# A nanobody against an XRE family regulator, change by change

A glutamate at the end of a helix stands out on this XRE family transcriptional regulator from Eubacteriales: in the starting model, the nanobody surrounds it with charged and aromatic side chains. Every structure and effect described here is a prediction, with no binding measurement behind it.

Target sequence: MNSDYDIESTEHLLQELKKIKLNPKALHAFQEQYTPHHSFQSLSDYLNYYIAEHPNLETRKICIDANITPSYGNQIFNGTKKRPGKYKLIPICIAMGMSLTETNRALRLAEAAELDPRNKQDMALIICINEKVRTTYEVNEFLTAAELPPLE

Starting nanobody: EVQLQASGGGFVQPGGSLRLSCAASGSISSLYAVGWFRQAPGKEREFVSAIRTKYGEKSYYADSVKGRFTISRDNSKNTVYLQMNSLRAEDTATYYCAPRGNGGDYDDDRYWGQGTQVTVSS

This is the structural model for those sequences.
């Protein structure tokens, strides 16, 4: 059954790399052991895989809930926009119903900073994610009530 | 763009079986998934079943059809099938197949096509 995607954490890989000597042969042996067959190649691959795993998701509804244009959203989903900004991508992940771990994975694939629990705005966004808020409207109601800047 | 065409609908009695076909204009392996949906008159379109075709194969079913419906694919024919067994009157609907992923406008009637009618009645 090929339903699960095994994605190793950065921390785990860093600990394994501590064991590798400064030696090209040792590096090559580790690289051959580390098989990225369960790694996503791009943000768009990950997002589309997520949609495939959640058959009730629809890209147009995701765009409406995230408060983005269909054109902008389609650029992300089709891979044309590879590196949306952190605060442009977070509303999309929220509209898709992603967990914090899933959202941070999307951020890494976009080469953006992960949600930082020490950042006050990110704290509020993490709470929204954990509470399963789905729309940018609801997120912005919470941010505004907490005297934080709303998402654009 | 891979286009999908649903067919194989018909009239069946309760308890009967029917197999729907979703033929693709291109390789279904290039899609992330193919989904089956249905819409009865006056109701919203609802999910029935899907098969993921990228990153390994996996099948999904709505709770209302689990154990009765089976989704499968035949790559040599570029076709996804929905085998519907133990049909009930409430399965009466127009059935649509549609690609999942790569963007799309689920409010666009062209995305869904005409579908295929399934009628379950005595």
């Amino acid at each position: 059954m090929n339903s699960d995607y095994d994605i190793e954490s950065t921390e785990h890989l860093l600990q394994e790399l501590k064991k590798i000597k400064l030696n090209p042969k040792a590096l090559h042996a580790f690289q051959e052991q580390y098989t990225p067959h369960h790694s996503f190649q791009s943000l768009s691959d990950y997002l589309n895989y997520y949609i495939a795993e959640h058959p009730n998701l629809e890209t147009r509804k995701i765009c409406i809930d995230a408060n983005i244009t269909p054109s902008y959203g389609n650029q992300i989903f089709n891979g044309t926009k590879k590196r949306p900004g952190k605060y442009k991508l977070i509303p999309i992940c929220i509209a898709m119903g992603m967990s914090l771990t899933e959202t941070n994975r999307a951020l890494r694939l976009a080469e953006a900073a992960e949600l930082d629990p020490r950042n006050k705005q990110d704290m509020a966004l993490i709470i929204c994610i954990n509470e399963k808020v789905r729309t940018t409207y609801e997120v912005n109601e919470f941010l505004t009530a907490a005297e934080l800047p709303p998402l654009e | 763009e891979v286009q999908l065409q649903a067919s194989g609908g018909g009239f069946v009695q309760p308890g009967g079986s029917l197999r729907l076909s979703c033929a693709a204009s291109g390789s279904i392996s290039s899609l992330y998934a193919v989904g089956w949906f249905r819409q009865a008159p006056g109701k919203e379109r609802e999910f029935v079943s899907a098969i993921r075709t990228k990153y390994g194969e996996k099948s999904y079913y709505a709770d209302s059809v689990k154990g009765r419906f089976t989704i499968s694919r035949d790559n040599s024919k570029n076709t996804v099938y929905l085998q519907m067994n133990s049909l009930r009157a409430e399965d009466t609907a127009t059935y649509y197949c549609a690609p999942r992923g790569n963007g799309g406008d689920y409010d666009d009637d062209r995305y869904w096509g005409q579908g295929t009618q399934v009628t379950v009645s005595s």

Numbering runs sequentially along each chain and follows no antibody scheme. The glutamate is the target's Glu53, met by the binder's Arg52, Lys58 and Tyr60. The binder's CDR1 and CDR2 loops reach the target's Asp45, while CDR3 extends toward its Arg60. All changes are in the binder, and each mutant is compared with the parent, the best design so far.

## Arg52 to Asp

Changing CDR2's Arg52 to Asp is predicted to be deleterious. The arginine rests against target Tyr49 and Ala52 and forms a salt bridge with Glu53. The mutant has no reliable placement, perhaps because an acid here repels Glu53.

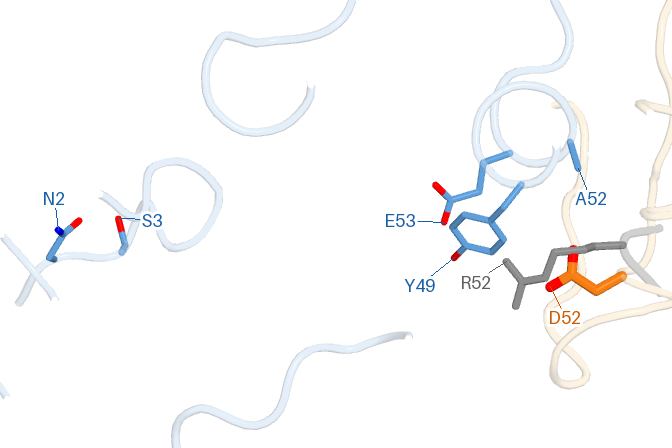
Arg52 to Asp near Tyr49, Ala52 and Glu53, with the old side chain gray, the new one orange and target residues blue. Here and below, any dashes link polar atoms that lie close in one sampled model; the text follows the consensus of the predictions, so the two can differ.

## Asn102 to Gly, Gly103 to Arg and Gly104 to Val

Together, these CDR3 changes are predicted to be neutral. Position 102 keeps its backbone hydrogen bond to target Asn48 and adds one to Asn78, while Arg103's backbone bonds to Thr59. Where glycine only grazed Thr59, Val104 nestles among target residues including Cys63, Pro70 and Phe77. Lost packing at binder Tyr32, Ala33 and Ala50 may offset these additions. The parent stays.

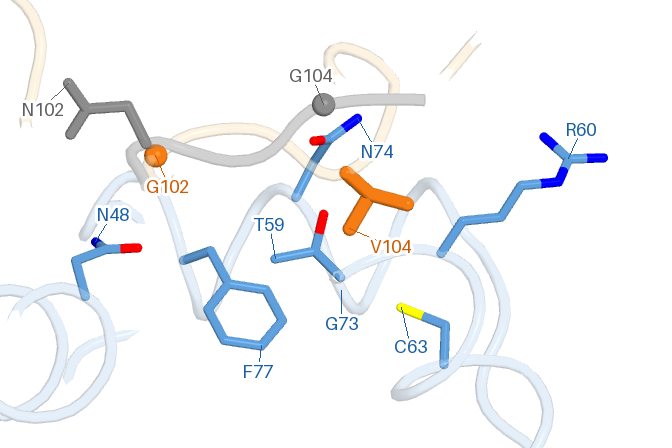
Gly104 to Val and Asn102 to Gly, with target Asn48, Thr59, Cys63 and Phe77.

## Asn102 to Gly

On its own, Asn102 to Gly performs about like the parent in silico and is not kept. The hydrogen bond to target Asn48 survives because it uses the binder's backbone, suggesting that the asparagine side chain is dispensable.

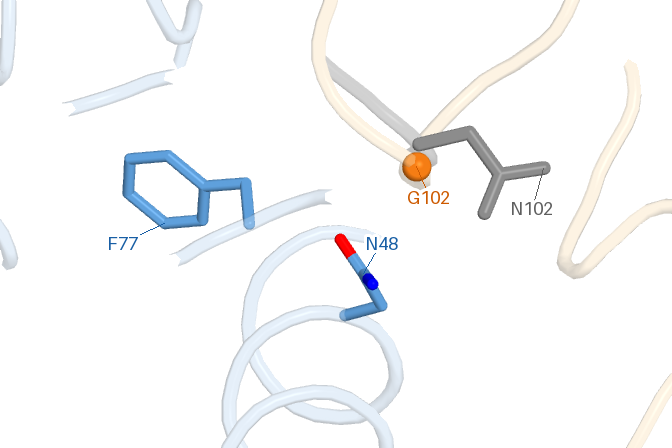
Asn102 to Gly beside target Asn48 and Phe77.

## Asp105 to Trp

Asp105 to Trp in CDR3 brings a large predicted loss. The aspartate only brushes target Arg60, and the mutant cannot be docked with confidence. That faint contact explains little, though the bulky indole may be hard to accommodate.

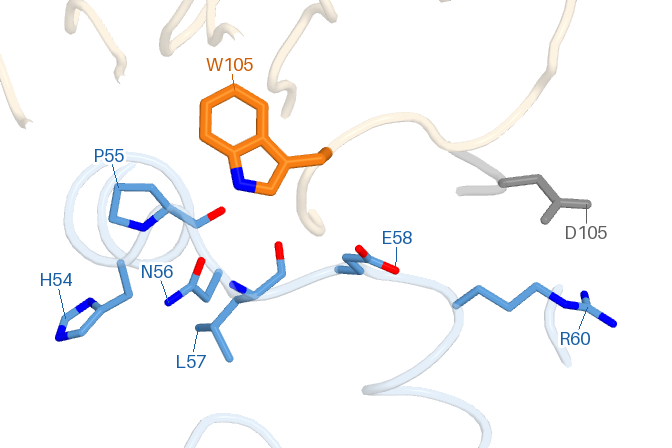
Asp105 to Trp laid onto the parent's pose, near target Pro55, Glu58 and Arg60.

## Tyr55 to Phe, Gly103 to Arg and Asp105 to Gln

This mutant underperforms in silico. CDR2's Tyr55 lies against target Asp45 and Tyr49, and phenylalanine lacks the hydroxyl for hydrogen bonding to Asp45. The original CDR3 residues make only glancing contacts. With no dependable pose, the loss cannot be assigned to any one change.

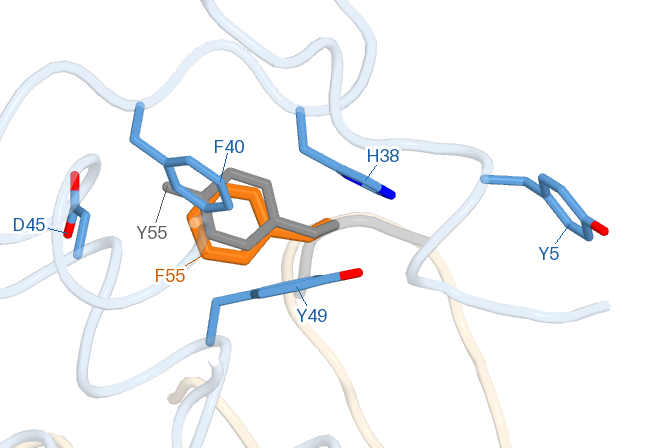
Tyr55 to Phe among target Phe40, Asp45 and Tyr49.

## Gly56 to Glu, Gly103 to Ala and Asp105 to Trp

The combination is predicted to be strongly deleterious, and its placement is uncertain. CDR2's Gly56 has no lasting target contact, and Gly103 very little. Trp105 is a plausible cause, since it does similar damage alone.

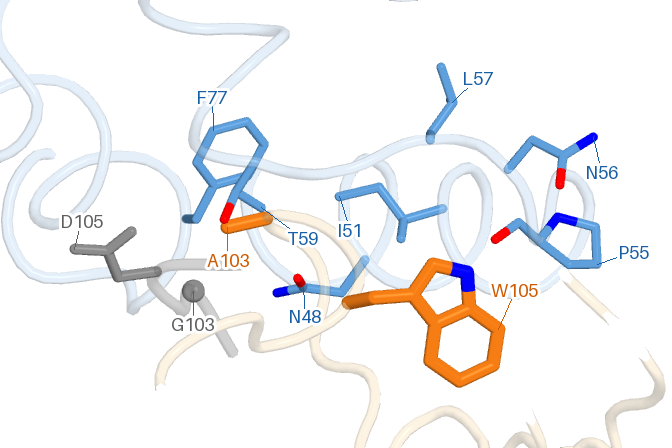
Asp105 to Trp and Gly103 to Ala laid onto the parent's pose, near target Asn48, Pro55 and Thr59.

## Tyr55 to Leu, Tyr106 to Arg and Asp107 to Glu

A large predicted loss follows, with no trustworthy pose. Besides removing the ring at 55, the changes disturb CDR3, where Tyr106 leans on target Glu58 and Asp107 forms a salt bridge with Arg60. Glutamate retains the charge but has a longer reach. Any of these could contribute.

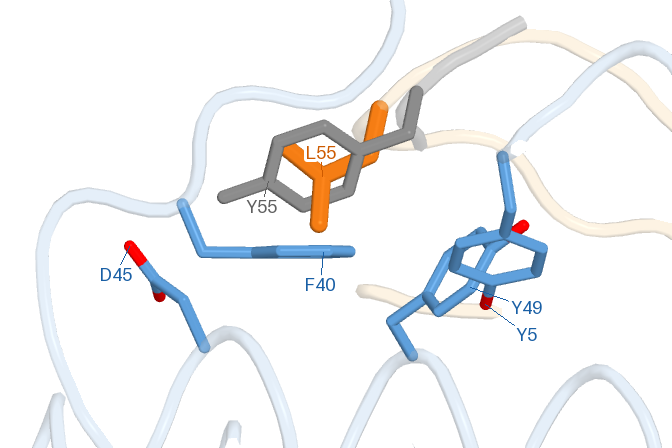
Tyr55 to Leu with target Phe40, Asp45 and Tyr49.

## Tyr55 to Leu

Alone, Tyr55 to Leu also underperforms in silico, though less severely, and finds no convincing placement. Leucine is hydrophobic, but it probably cannot match a flat ring's fit against target Asp45 and Tyr49.

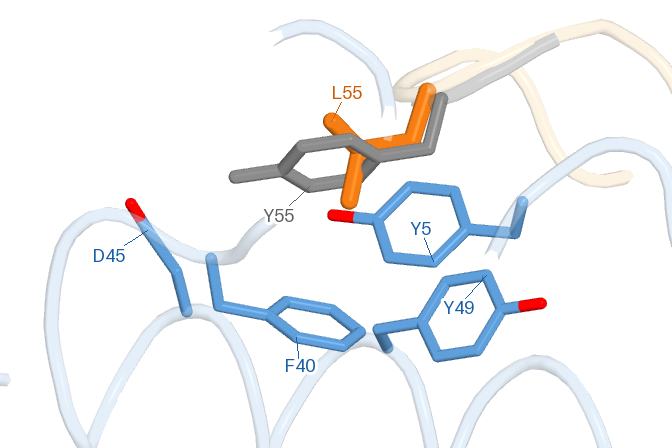
Tyr55 to Leu beside target Tyr5, Phe40, Asp45 and Tyr49.

## Ala33 to Trp, Gly56 to Ser and Glu57 to Tyr

These changes produce a predicted loss and an unresolved pose. CDR1's Ala33 sits against target Ala52, whereas the two CDR2 residues have no persistent contacts. Tryptophan may crowd the target helix, but its effect is not isolated.

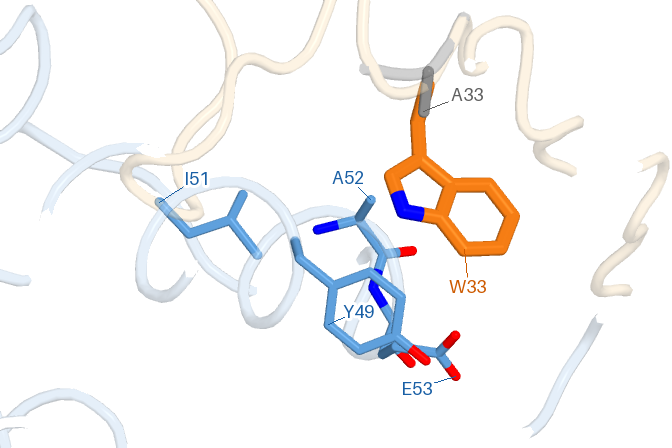
Ala33 to Trp laid onto the parent's pose, near target Tyr49, Ala52 and Glu53.

## Tyr55 to Phe, Asn102 to Gly and Asp105 to Gln

This mutant outperforms the parent in silico and replaces it. Phe55 gives up the hydrogen bond to target Asp45 but keeps the ring packing and extends it to Phe40. Gly102 still bonds to Asn48, and Gln105 now lies against Arg60, which also gains a salt bridge from binder Asp108.

Phe55 and Gln105 earlier underperformed alongside Arg103, with Asn102 still present, so their effect appears to depend on the rest of CDR3.

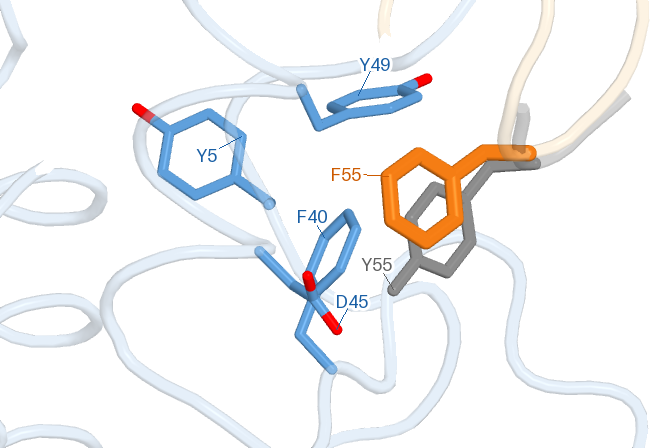
Tyr55 to Phe against target Tyr5, Phe40, Asp45 and Tyr49.

## Arg100 to Glu

Reversing this CDR3 charge is predicted to be highly deleterious. Arg100 hydrogen bonds to the target backbone at Pro55 and Leu57. Glutamate cannot donate hydrogen bonds to backbone carbonyls, which may be why the mutant has no settled pose.

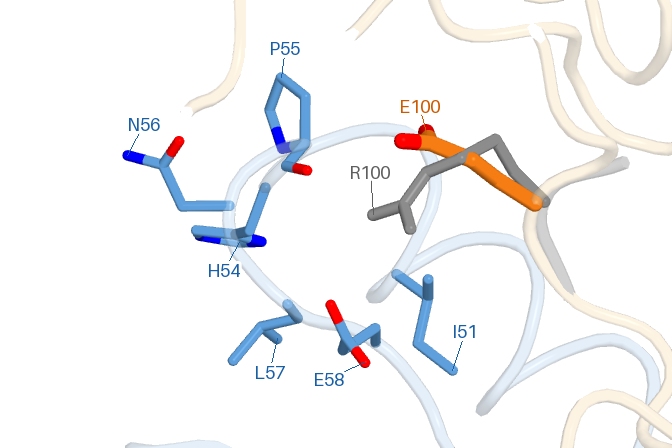
Arg100 to Glu beside target His54, Pro55 and Leu57.

## Arg52 to Lys, Gly102 to Ser and Tyr106 to Pro

The mutant underperforms badly in silico and cannot be placed reliably. In the parent, Arg52 pairs with target Glu53, Gly102 bonds to Asn48, and Tyr106 now rests on Asn74. Lysine preserves the charge, while serine and proline could restrict CDR3's backbone, but their effects cannot be separated.

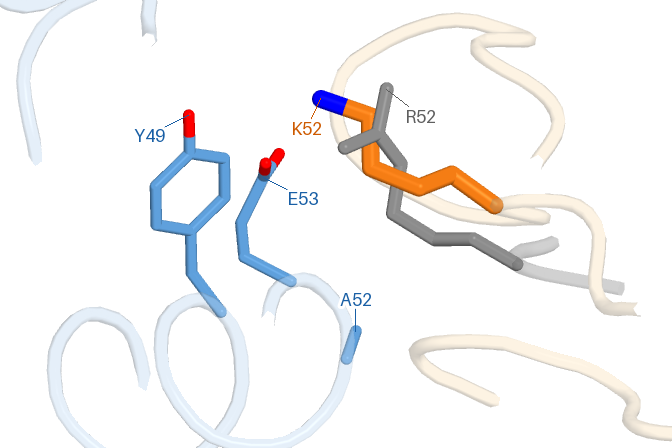
Arg52 to Lys near target Tyr49, Ala52 and Glu53.

## Gly104 to Val

Gly104 to Val gives a predicted gain and is carried forward. The backbone hydrogen bond to target Asn74 remains, and the new side chain packs among Thr59, Arg60, Cys63, Pro70, Gly73, Asn74 and Phe77. A compact hydrophobic group seems to fill a hollow that glycine leaves empty. Binder Arg100 also gains backbone partners at target Ile51 and His54, although Asp108 loses its salt bridge.

Valine belonged to an earlier neutral combination, but this mutant isolates its benefit in the current parent.

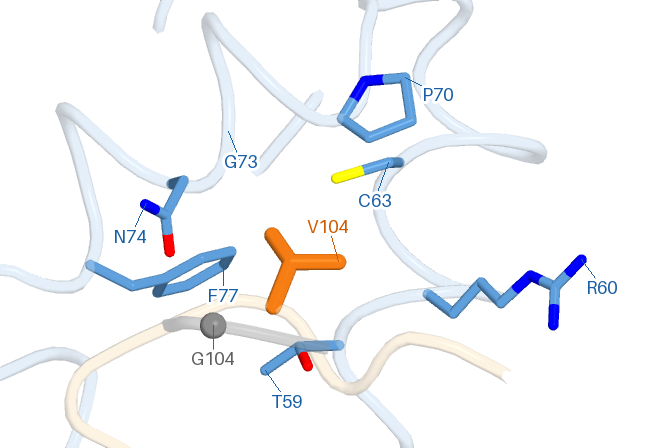
Gly104 to Val among target Thr59, Cys63, Pro70, Asn74 and Phe77.

## Phe55 to Lys, Gly102 to Ile and Gly103 to Thr

The result is a large predicted loss. Lys55 bonds to the backbone of target Ser39 and still touches Tyr49, but loses the ring's packing on Tyr5, Phe40 and Asp45. Both CDR3 positions retain their backbone bonds. Losing the aromatic ring is a likely contributor, though the branched side chains might also strain CDR3.

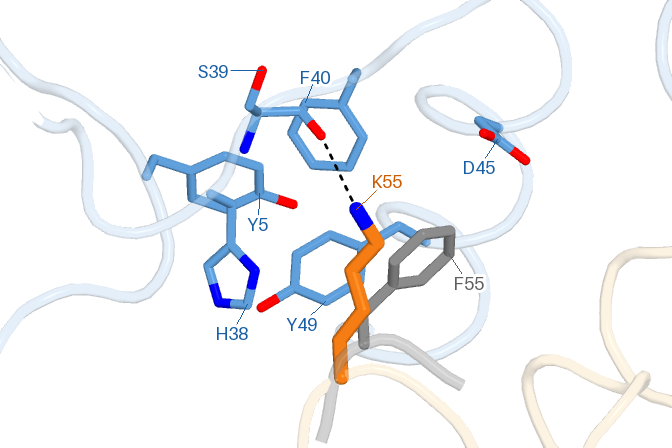
Phe55 to Lys with target Ser39, Phe40, Asp45 and Tyr49.

## Tyr32 to Phe, Gly101 to Arg and Tyr106 to Asp

These changes are predicted to be strongly deleterious. In CDR1, Phe32 still packs on the target helix but loses tyrosine's hydrogen bond to Asp45. In CDR3, Arg101 and Asp106 make only fleeting contacts, like the residues they replace. The binder shifts, pulling Phe55 off target Tyr49 and breaking Gly103's bond to Thr59. Which change drives this is unclear.

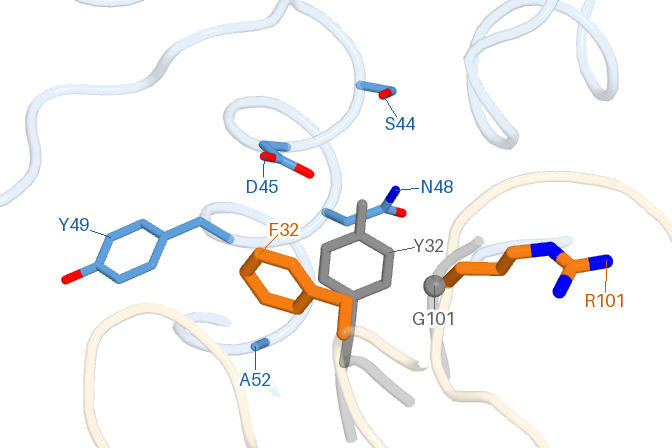
Tyr32 to Phe and Gly101 to Arg near target Asp45, Asn48 and Tyr49.

## Gly102 to Lys

Gly102 to Lys falls far short of the parent in silico. The backbone bond to target Asn48 disappears, and binder Val104 loses contact with Phe77. A long, charged side chain here probably unseats this stretch of CDR3.

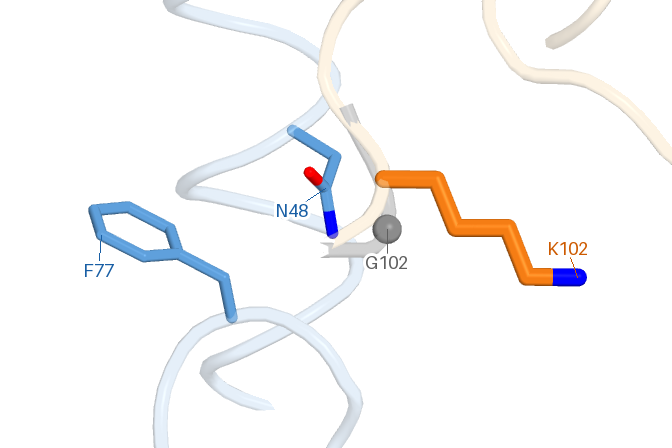
Gly102 to Lys beside target Asn48 and Phe77.

## Arg52 to Asn, Gly103 to Arg and Tyr106 to Leu

This set is predicted to be beneficial and becomes the parent. Asn52 trades arginine's packing and salt bridge for a hydrogen bond to target Glu53, while binder Lys54 gains a salt bridge to Asp45. Arg103 keeps the backbone bond to Thr59, and Leu106 has no stable contact where tyrosine had only faint ones. No single change can take the credit, but a positive charge at 52 is evidently optional in this setting.

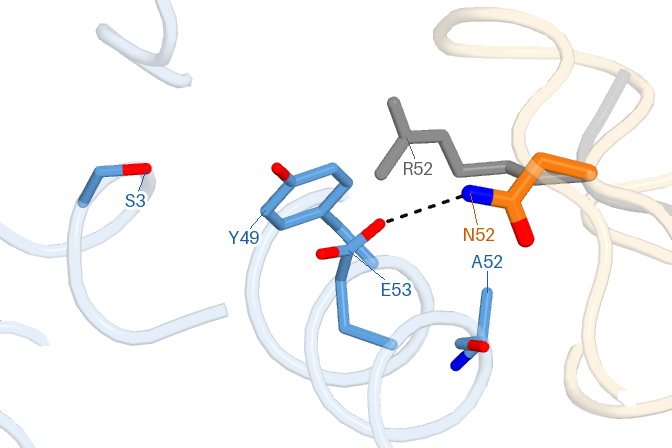
Arg52 to Asn with target Tyr49, Ala52 and Glu53.

## The resulting design

That last mutant is the best overall, far outperforming the starting nanobody in silico with a confidently modelled interface. It carries Asn52, Phe55, Gly102, Arg103, Val104, Gln105 and Leu106.

Final nanobody: EVQLQASGGGFVQPGGSLRLSCAASGSISSLYAVGWFRQAPGKEREFVSAINTKFGEKSYYADSVKGRFTISRDNSKNTVYLQMNSLRAEDTATYYCAPRGGRVQLDDDRYWGQGTQVTVSS

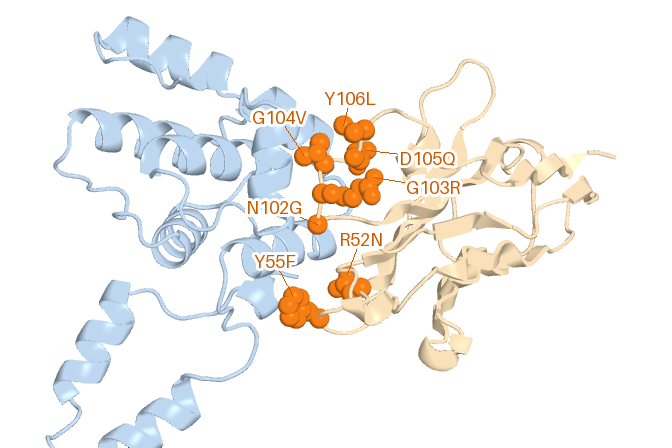
The final complex, with the target pale blue, the binder pale orange and changed side chains as orange spheres.

## What the target wants from a binder

The predictions favor a compact hydrophobic side chain at binder position 104, between target Cys63, Pro70 and Phe77, and arginine at 100 to engage the target backbone from Ile51 to Leu57. They favor an aromatic ring at 55 against target Asp45 and Tyr49, and glycine at 102, whose backbone meets Asn48.

Around these, the favored design offers target Glu53 hydrogen bond donors from Asn52 and Tyr60 and a positive charge from Lys58. Binder Tyr32 and Lys54 hold target Asp45, and binder Asp107 pairs with target Arg60.

The clearest changes to avoid, each a predicted loss on its own, are aspartate at binder position 52, leucine at 55, glutamate at 100, lysine at 102 and tryptophan at 105.